The starting design is a 94-residue helical minibinder set against a RimJ/RimL family N-acetyltransferase from Psychromicrobium. All structures and binding effects here are inferred by computation, not observed.

Target: MQPFLRAWQPEDAEALIAAFLASDMASQGGPLDALEAARWIETRRWGASKVIRSLAVDLAGVAVGGVTLSGIETVHNTAWMSYWAAPEARGRGLTTRAVATLADWAFGNLDVFRLELGHRLNNPGSGKVATGAGFVPEGLERQKLRYDDQRFDVVTYSRLRADPAPEVDLLPLKLVGGV

Starting binder: GVEEVEEIGREIIEEIEEDDDLSDRQKAIGAAYVREFVEIFDERAEALVEEDPDADLEEFAADFIEFGGEQLAVQLAELHPDLREAVLRVLRRR

A model of the two together, with the target as the first chain:
Amino acid sequence: MQPFLRAWQPEDAEALIAAFLASDMASQGGPLDALEAARWIETRRWGASKVIRSLAVDLAGVAVGGVTLSGIETVHNTAWMSYWAAPEARGRGLTTRAVATLADWAFGNLDVFRLELGHRLNNPGSGKVATGAGFVPEGLERQKLRYDDQRFDVVTYSRLRADPAPEVDLLPLKLVGGV
Amino acid sequence: GVEEVEEIGREIIEEIEEDDDLSDRQKAIGAAYVREFVEIFDERAEALVEEDPDADLEEFAADFIEFGGEQLAVQLAELHPDLREAVLRVLRRR
Repeated sequence: MQPFLRAWQPEDAEALIAAFLASDMASQGGPLDALEAARWIETRRWGASKVIRSLAVDLAGVAVGGVTLSGIETVHNTAWMSYWAAPEARGRGLTTRAVATLADWAFGNLDVFRLELGHRLNNPGSGKVATGAGFVPEGLERQKLRYDDQRFDVVTYSRLRADPAPEVDLLPLKLVGGV
Repeated sequence: GVEEVEEIGREIIEEIEEDDDLSDRQKAIGAAYVREFVEIFDERAEALVEEDPDADLEEFAADFIEFGGEQLAVQLAELHPDLREAVLRVLRRR
């Protein structure tokens, strides 16, 4: 089965909740119950928002991950990129391809010059996704995040509109009803 | 009513703009989210009146402020806690 990116659907709520209840994602603040998941999906309907754009990574009919642009603004033409993959979908390059695909779409379809992302220093897998998707490390934010009374450094990255596209096979982008 | 949602939006943006702890970019992001909150209300209110010219816009606005305002606060908290607090301070004055 070929993976692809698609709009979130109401039927994705269970997969979404399960992903954010996994122990390594519980601290990321995603939806944890049916009401929260429904609101999360509704606010992220493709084309419903100018400040958030989000797509599900589909593998065999199941949302196994997600990629999101948030904080989209046109004063400085920036957006934040975030991504996740369910544990069983990791290690296949899917997240890297998804991030590269949404970044390419953003530069072609939004008034965005600069994309940003960050990850905790102790999550090097997230860093491999960032560099594989053409993002360039920019810095370290010392002890920025706190979880369970522990502090974590955050590595920061950017990708500019003029940066060369990464050498990665993009995912098919299957959207109904527009941009 | 309708003017109340627009007033709330302006007040939140003013709170954001006056916050010396927010960067210019954080202010731009916050303003973009708040403007979208108002735009969504305006679009839904227009659609409601088109379908039912006798619709209770005051009740619709009150519901939107309550539930939409909480969603806005949640979204802005993901970006910066001061942005969330700006929303909550304005809503509490109401």

The binder leans mainly on helix 2. Its Ala28, Ile29, Ala32 and Tyr33 cover a patch formed by target Val51, Ile52, Gly71, Glu73 and Val75. Binder Arg25 and Glu39 form salt bridges with target Glu116 and Lys50, respectively, and binder Glu36 hydrogen-bonds to target Ser49. From helix 3, binder Gln71 rests on target Thr43.

Each variant is made from the reference, the best design so far. Residues belong to the binder unless marked as the target's.

## Positions 24, 32, 33 and 78

Problem: Would Asp24Gln + Ala32Phe + Tyr33Arg + Glu78Asp bind any differently from the starting reference?

Solution: Yes, predicted binding is far weaker, and no reliable pose emerges. Ala32 originally sits against target Glu73, while Tyr33 covers target Val51 and Ile52. Added bulk and charge may disrupt this patch, though no change is isolated.

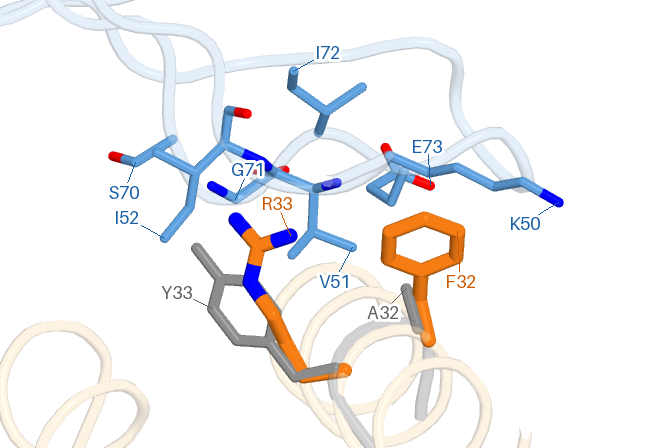
Tyr33Arg and Ala32Phe are overlaid on the earlier pose, with old side chains gray, new ones orange, and target residues, including Val51, Ile52 and Glu73, blue. Throughout, dashed lines are the polar contacts of just the one model drawn; the text counts only contacts that most of the models share.

## Four sites along helix 2

Problem: Following Arg25Trp + Ala32Leu + Glu36Asp + Glu39Leu, how does the binder compare with the reference?

Solution: It is predicted to bind far worse, and its placement is uncertain. Tryptophan and leucine cannot maintain the salt bridges to target Glu116 and Lys50, which plausibly contributes.

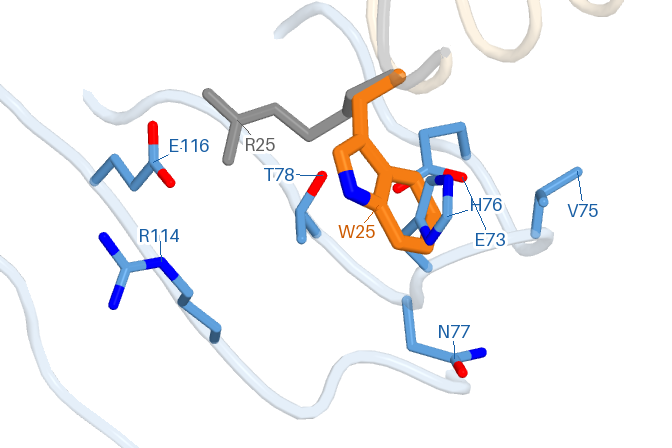
Arg25Trp is overlaid on the earlier pose near target Thr78, Arg114 and Glu116.

## Tyrosine at 71

Problem: Which direction does binding move with Gln71Tyr?

Solution: Downward, in the prediction. This helix 3 residue keeps its packing against target Thr43 and adds a hydrogen bond to it, so the contacts do not explain the decline.

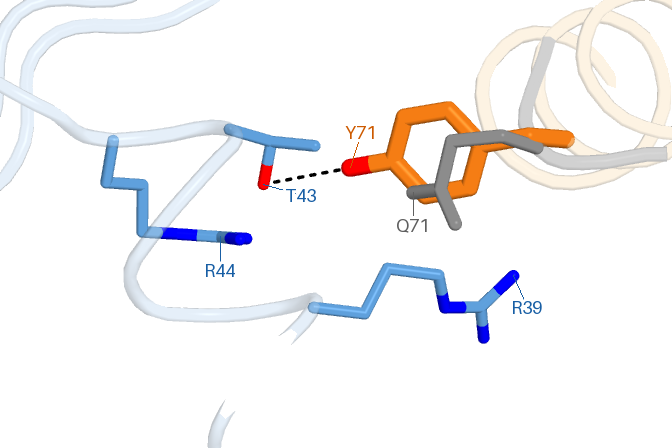
Gln71Tyr appears beside target Arg39, Thr43 and Arg44.

## Glutamate at 40

Problem: Would Ile40Glu be a gain or a loss for binding?

Solution: A predicted loss. Neither side chain holds a lasting contact with the target. Another negative charge near Glu36 and Glu39 might strain helix 2, but that is conjecture.

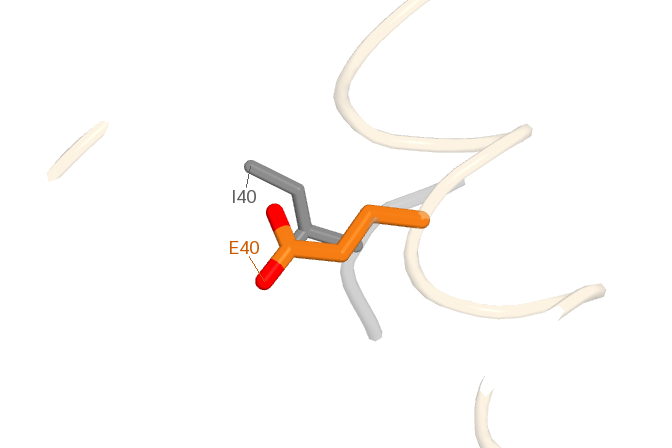
Ile40Glu is shown with no target residue close enough to draw.

## Proline at 39

Problem: After Glu39Pro, does binding go down?

Solution: Yes, computed binding falls sharply, leaving no dependable pose. Proline cannot form the salt bridge to target Lys50 and tends to break helices. Either effect could be responsible.

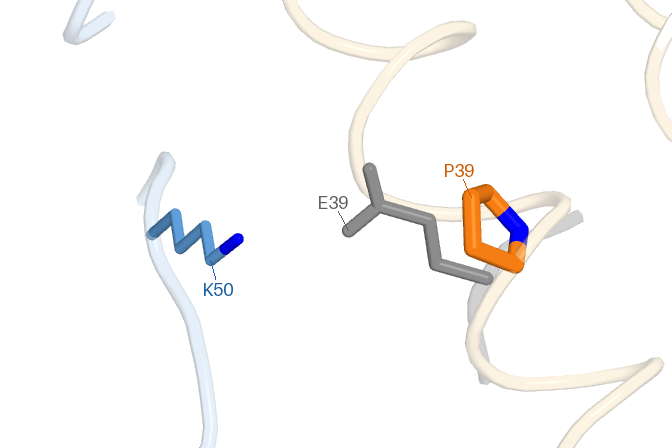
Glu39Pro is overlaid on the earlier pose beside target Lys50.

## Histidine at 33

Problem: Judge the Tyr33His variant: does binding drop?

Solution: Yes, modelled binding drops steeply. Histidine keeps tyrosine's packing against target Val51, Ile52 and Gly71 and its hydrogen bond to that glycine's backbone, and new contacts even appear elsewhere. The contacts offer no explanation, though a smaller, more polar ring may cover this hydrophobic patch less well.

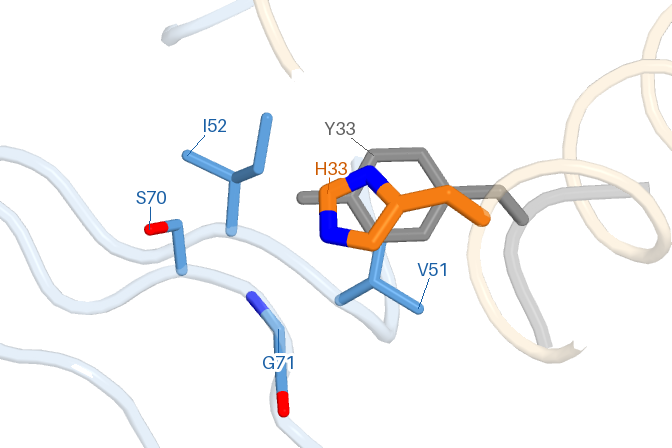
Tyr33His is shown with target Val51, Ile52 and Gly71.

## Positions 28, 71, 75 and 85

Problem: Would Ala28Asp + Gln71Leu + Gln75Met + Glu85Lys alter binding?

Solution: Yes, it is expected to be much weaker, with no trustworthy arrangement. Ala28 lies against target Glu73 and Val75, where aspartate could meet both repulsion and a nonpolar surface. The other three changes prevent a firm attribution.

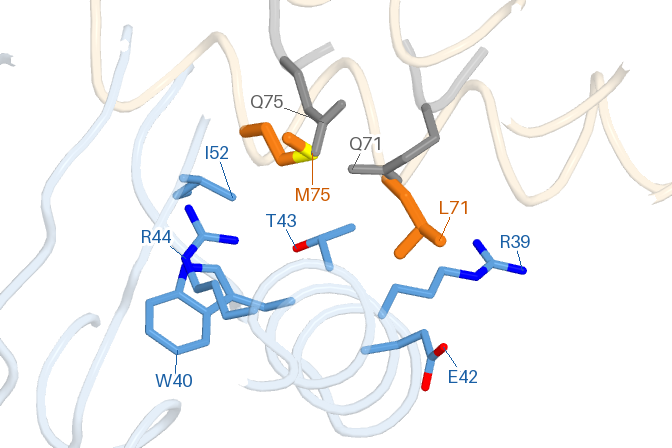
Gln71Leu and Gln75Met appear near target Arg39, Thr43 and Ile52.

## Aspartate at 36

Problem: How does Glu36Asp alone compare with the reference?

Solution: It is predicted to bind better and becomes the reference. The shorter acid keeps the hydrogen bonds to target Ser49 and the backbone of target Lys50, and now also packs against that lysine. Elsewhere, binder Arg44 gains a salt bridge to target Glu42. Either addition may help.

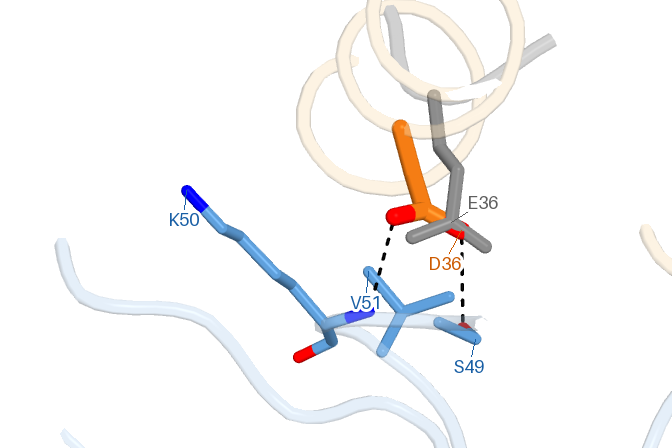
Glu36Asp is shown beside target Ser49, Lys50 and Val51.

## Positions 28, 40, 70 and 75

Problem: Which way does Ala28Val + Ile40Leu + Glu70Asp + Gln75Trp move binding?

Solution: Downward, as modelled. Val28 still meets target Glu73 and Val75, and Trp75 settles against target Thr43 and Ile52. However, Ile29 loses target Gly71 and Glu73, perhaps because the bulkier side chains displace helix 2.

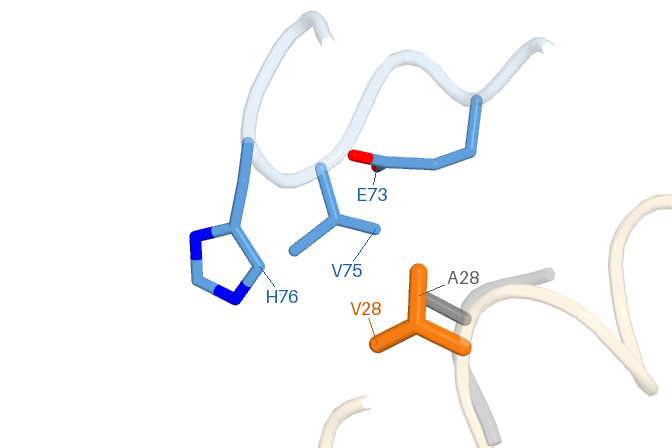
Ala28Val appears with target Glu73, Val75 and His76.

## Positions 36, 71, 75 and 79

Problem: Is Asp36Glu + Gln71Leu + Gln75Met + Leu79Asp a gain or a loss?

Solution: A predicted gain, and all four changes carry forward. In the loop after helix 3, Leu79 has no stable contact, whereas Asp79 hydrogen-bonds to target Ser70 and Ser82 and lies against target Trp80. A carboxylate is a natural partner for these hydroxyls.

Leu71 reaches target Arg39 as well as Thr43, and Met75 rests on target Thr43 and Ile52, which glutamine only grazes. Restored Glu36 adds a hydrogen bond to the backbone of target Val51, and Glu70 gains a salt bridge to target Arg39. No single change can take the credit.

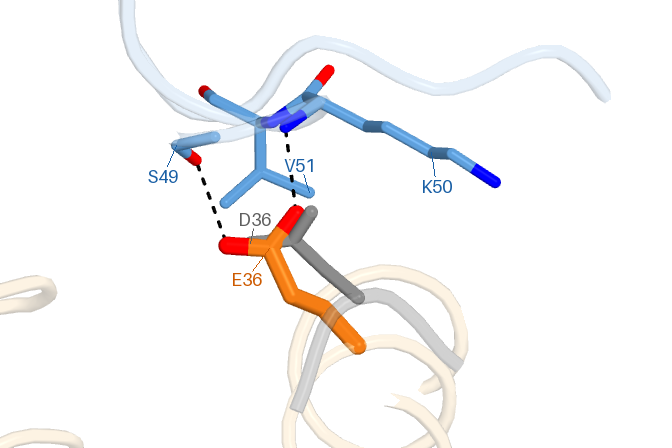
Asp36Glu is shown with target Ser49, Lys50 and Val51.

## Tyrosine at 81

Problem: Does binding go down after Pro81Tyr?

Solution: Yes, predicted binding declines. Neither residue at this helix 4 site steadily engages the target, but Asp79 loses its packing against target Ser70. Proline's rigidity may help position the preceding loop.

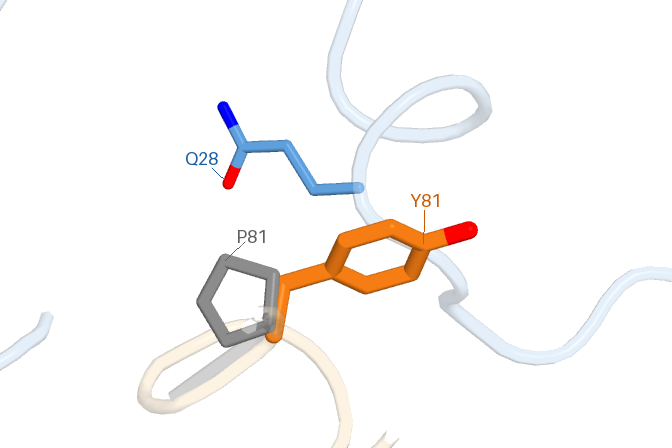
Pro81Tyr appears near target Gln28.

## Positions 24, 36, 70 and 81

Problem: Consider Asp24Ser + Glu36Asp + Glu70Asp + Pro81His: does binding drop?

Solution: Yes, the computed drop is large. Asp70 keeps the salt bridge to target Arg39 but loses its packing there, and Asp36 gives up the backbone hydrogen bond to target Val51. Asp79 and His80 lose packing against target Ser70 and Gly71, respectively, again suggesting a role for Pro81. Glu36Asp helps on its own in the starting design, but its effect here cannot be separated.

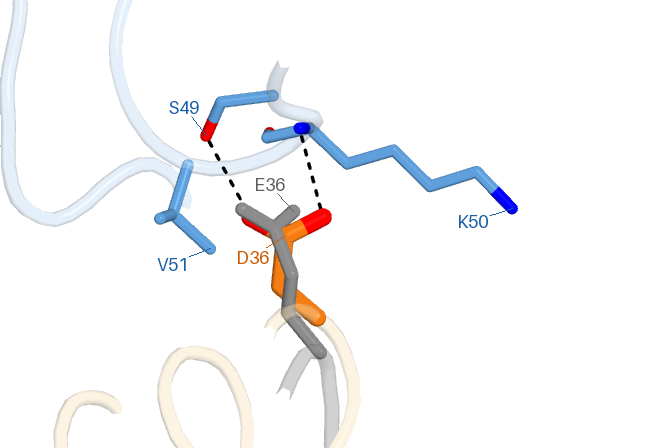
Glu36Asp appears alongside target Ser49, Lys50 and Val51.

## Tyrosine at 79

Problem: Would Asp79Tyr bind any differently from the reference?

Solution: Yes, more weakly, by prediction. Tyrosine hydrogen-bonds to target Ser70 and the backbone of target Gly71, but loses target Ser82 and Trp80. Glu70 and Leu71 also lose interactions with target Arg39. The compact acid probably fits the paired serines better.

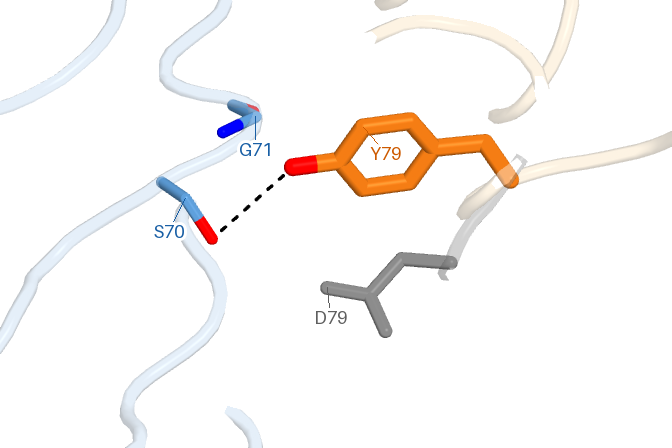
Asp79Tyr is shown near target Ser70 and Gly71, with the old binder overlaid on the new pose.

## Positions 28, 31, 32 and 75

Problem: Following Ala28Glu + Ala31Leu + Ala32Ile + Met75Ile, how does binding compare?

Solution: Predicted binding is far worse, and the binder cannot be placed reliably. Ala28 and Ala32 both face target Glu73, so crowding and charge repulsion are plausible. Branched Ile75 might also fit target Thr43 and Ile52 less well than flexible methionine.

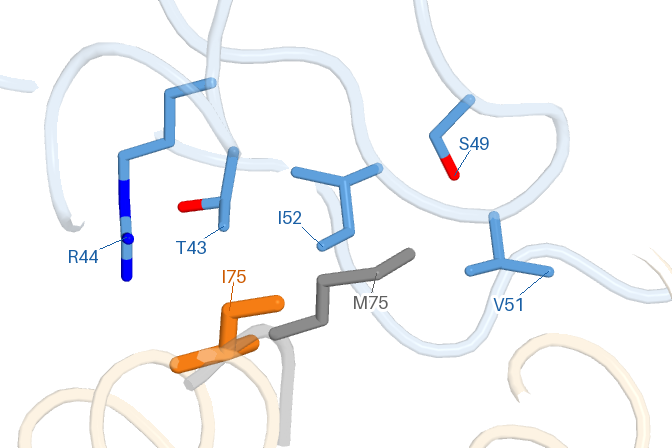
Met75Ile appears with target Thr43, Arg44 and Ile52.

## Positions 33, 36, 75 and 79

Problem: Where does Tyr33Val + Glu36Phe + Met75Tyr + Asp79Tyr take binding?

Solution: Far downward in the prediction, with no convincing pose. The variant removes the ring covering target Val51 and the acids that bond to target Ser49, Ser70 and Ser82, probably undoing several anchors at once.

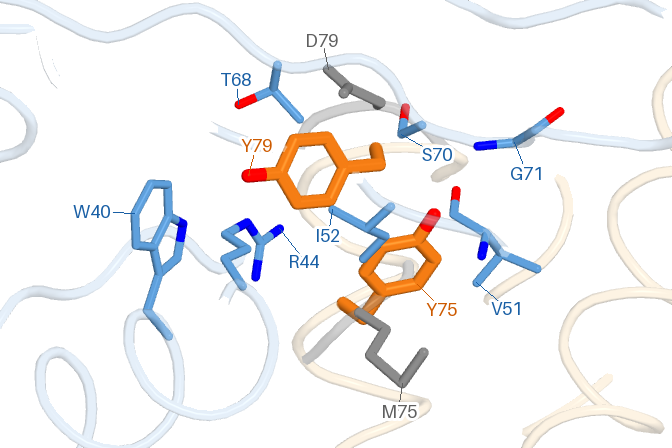
Asp79Tyr and Met75Tyr are overlaid on the earlier pose near target Trp40, Ile52 and Ser70.

## Lysine at 40

Problem: Would Ile40Lys be a gain or a loss?

Solution: A computed gain, and it joins the reference. Where isoleucine has no lasting contact, lysine hydrogen-bonds to the backbone of target Ala48. Tyr33 also gains a bond to the backbone of target Val51. Lysine's long side chain can donate a hydrogen bond to a carbonyl, which may explain why it differs from the glutamate tried earlier.

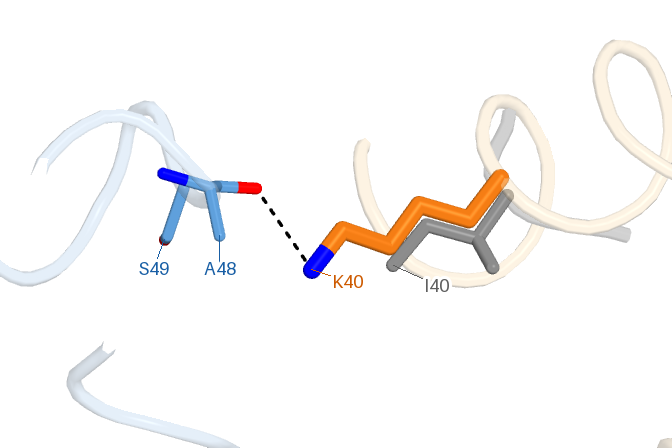
Ile40Lys is shown beside target Ala48 and Ser49.

## What this target wants

The best design carries Ile40Lys + Gln71Leu + Gln75Met + Leu79Asp. It is predicted to bind far better than the start, with a confidently modelled interface.

Final binder: GVEEVEEIGREIIEEIEEDDDLSDRQKAIGAAYVREFVEKFDERAEALVEEDPDADLEEFAADFIEFGGELLAVMLAEDHPDLREAVLRVLRRR

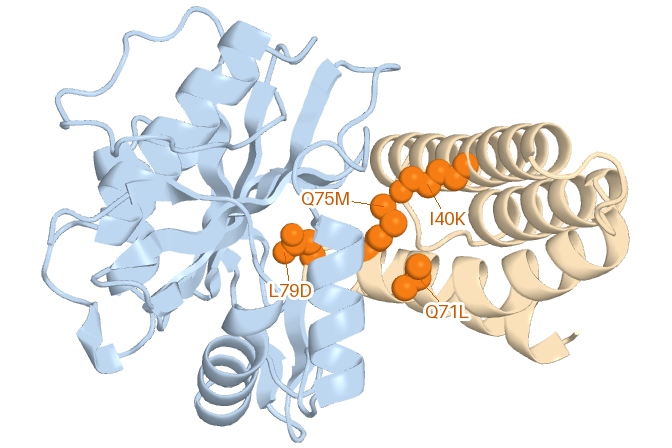
The final complex shows the target in pale blue and the binder in pale orange, with side chains that differ from the start as orange spheres.

On helix 2, the predictions favor tyrosine at 33 over target Val51 and Gly71, an acid at 36 for target Ser49, glutamate at 39 for target Lys50, and lysine at 40 for the backbone of target Ala48. Combined changes also suggest keeping Arg25 for target Glu116 and small residues at 28 and 32.

On helix 3, they favor Glu70 opposite target Arg39 and nonpolar Leu71, Val74 and Met75 around target Thr43, although their individual contributions are unresolved. The following loop suits polar residues: Glu78 pairs with target Arg44, Asp79 bonds to target Ser70 and Ser82, and His80 bonds to target Ser70 and Gly71.

The predictions argue against proline at 39, glutamate at 40, histidine at 33, tyrosine at 71 or 79, and replacing Pro81. Bulk or negative charge facing target Glu73 is probably best avoided too.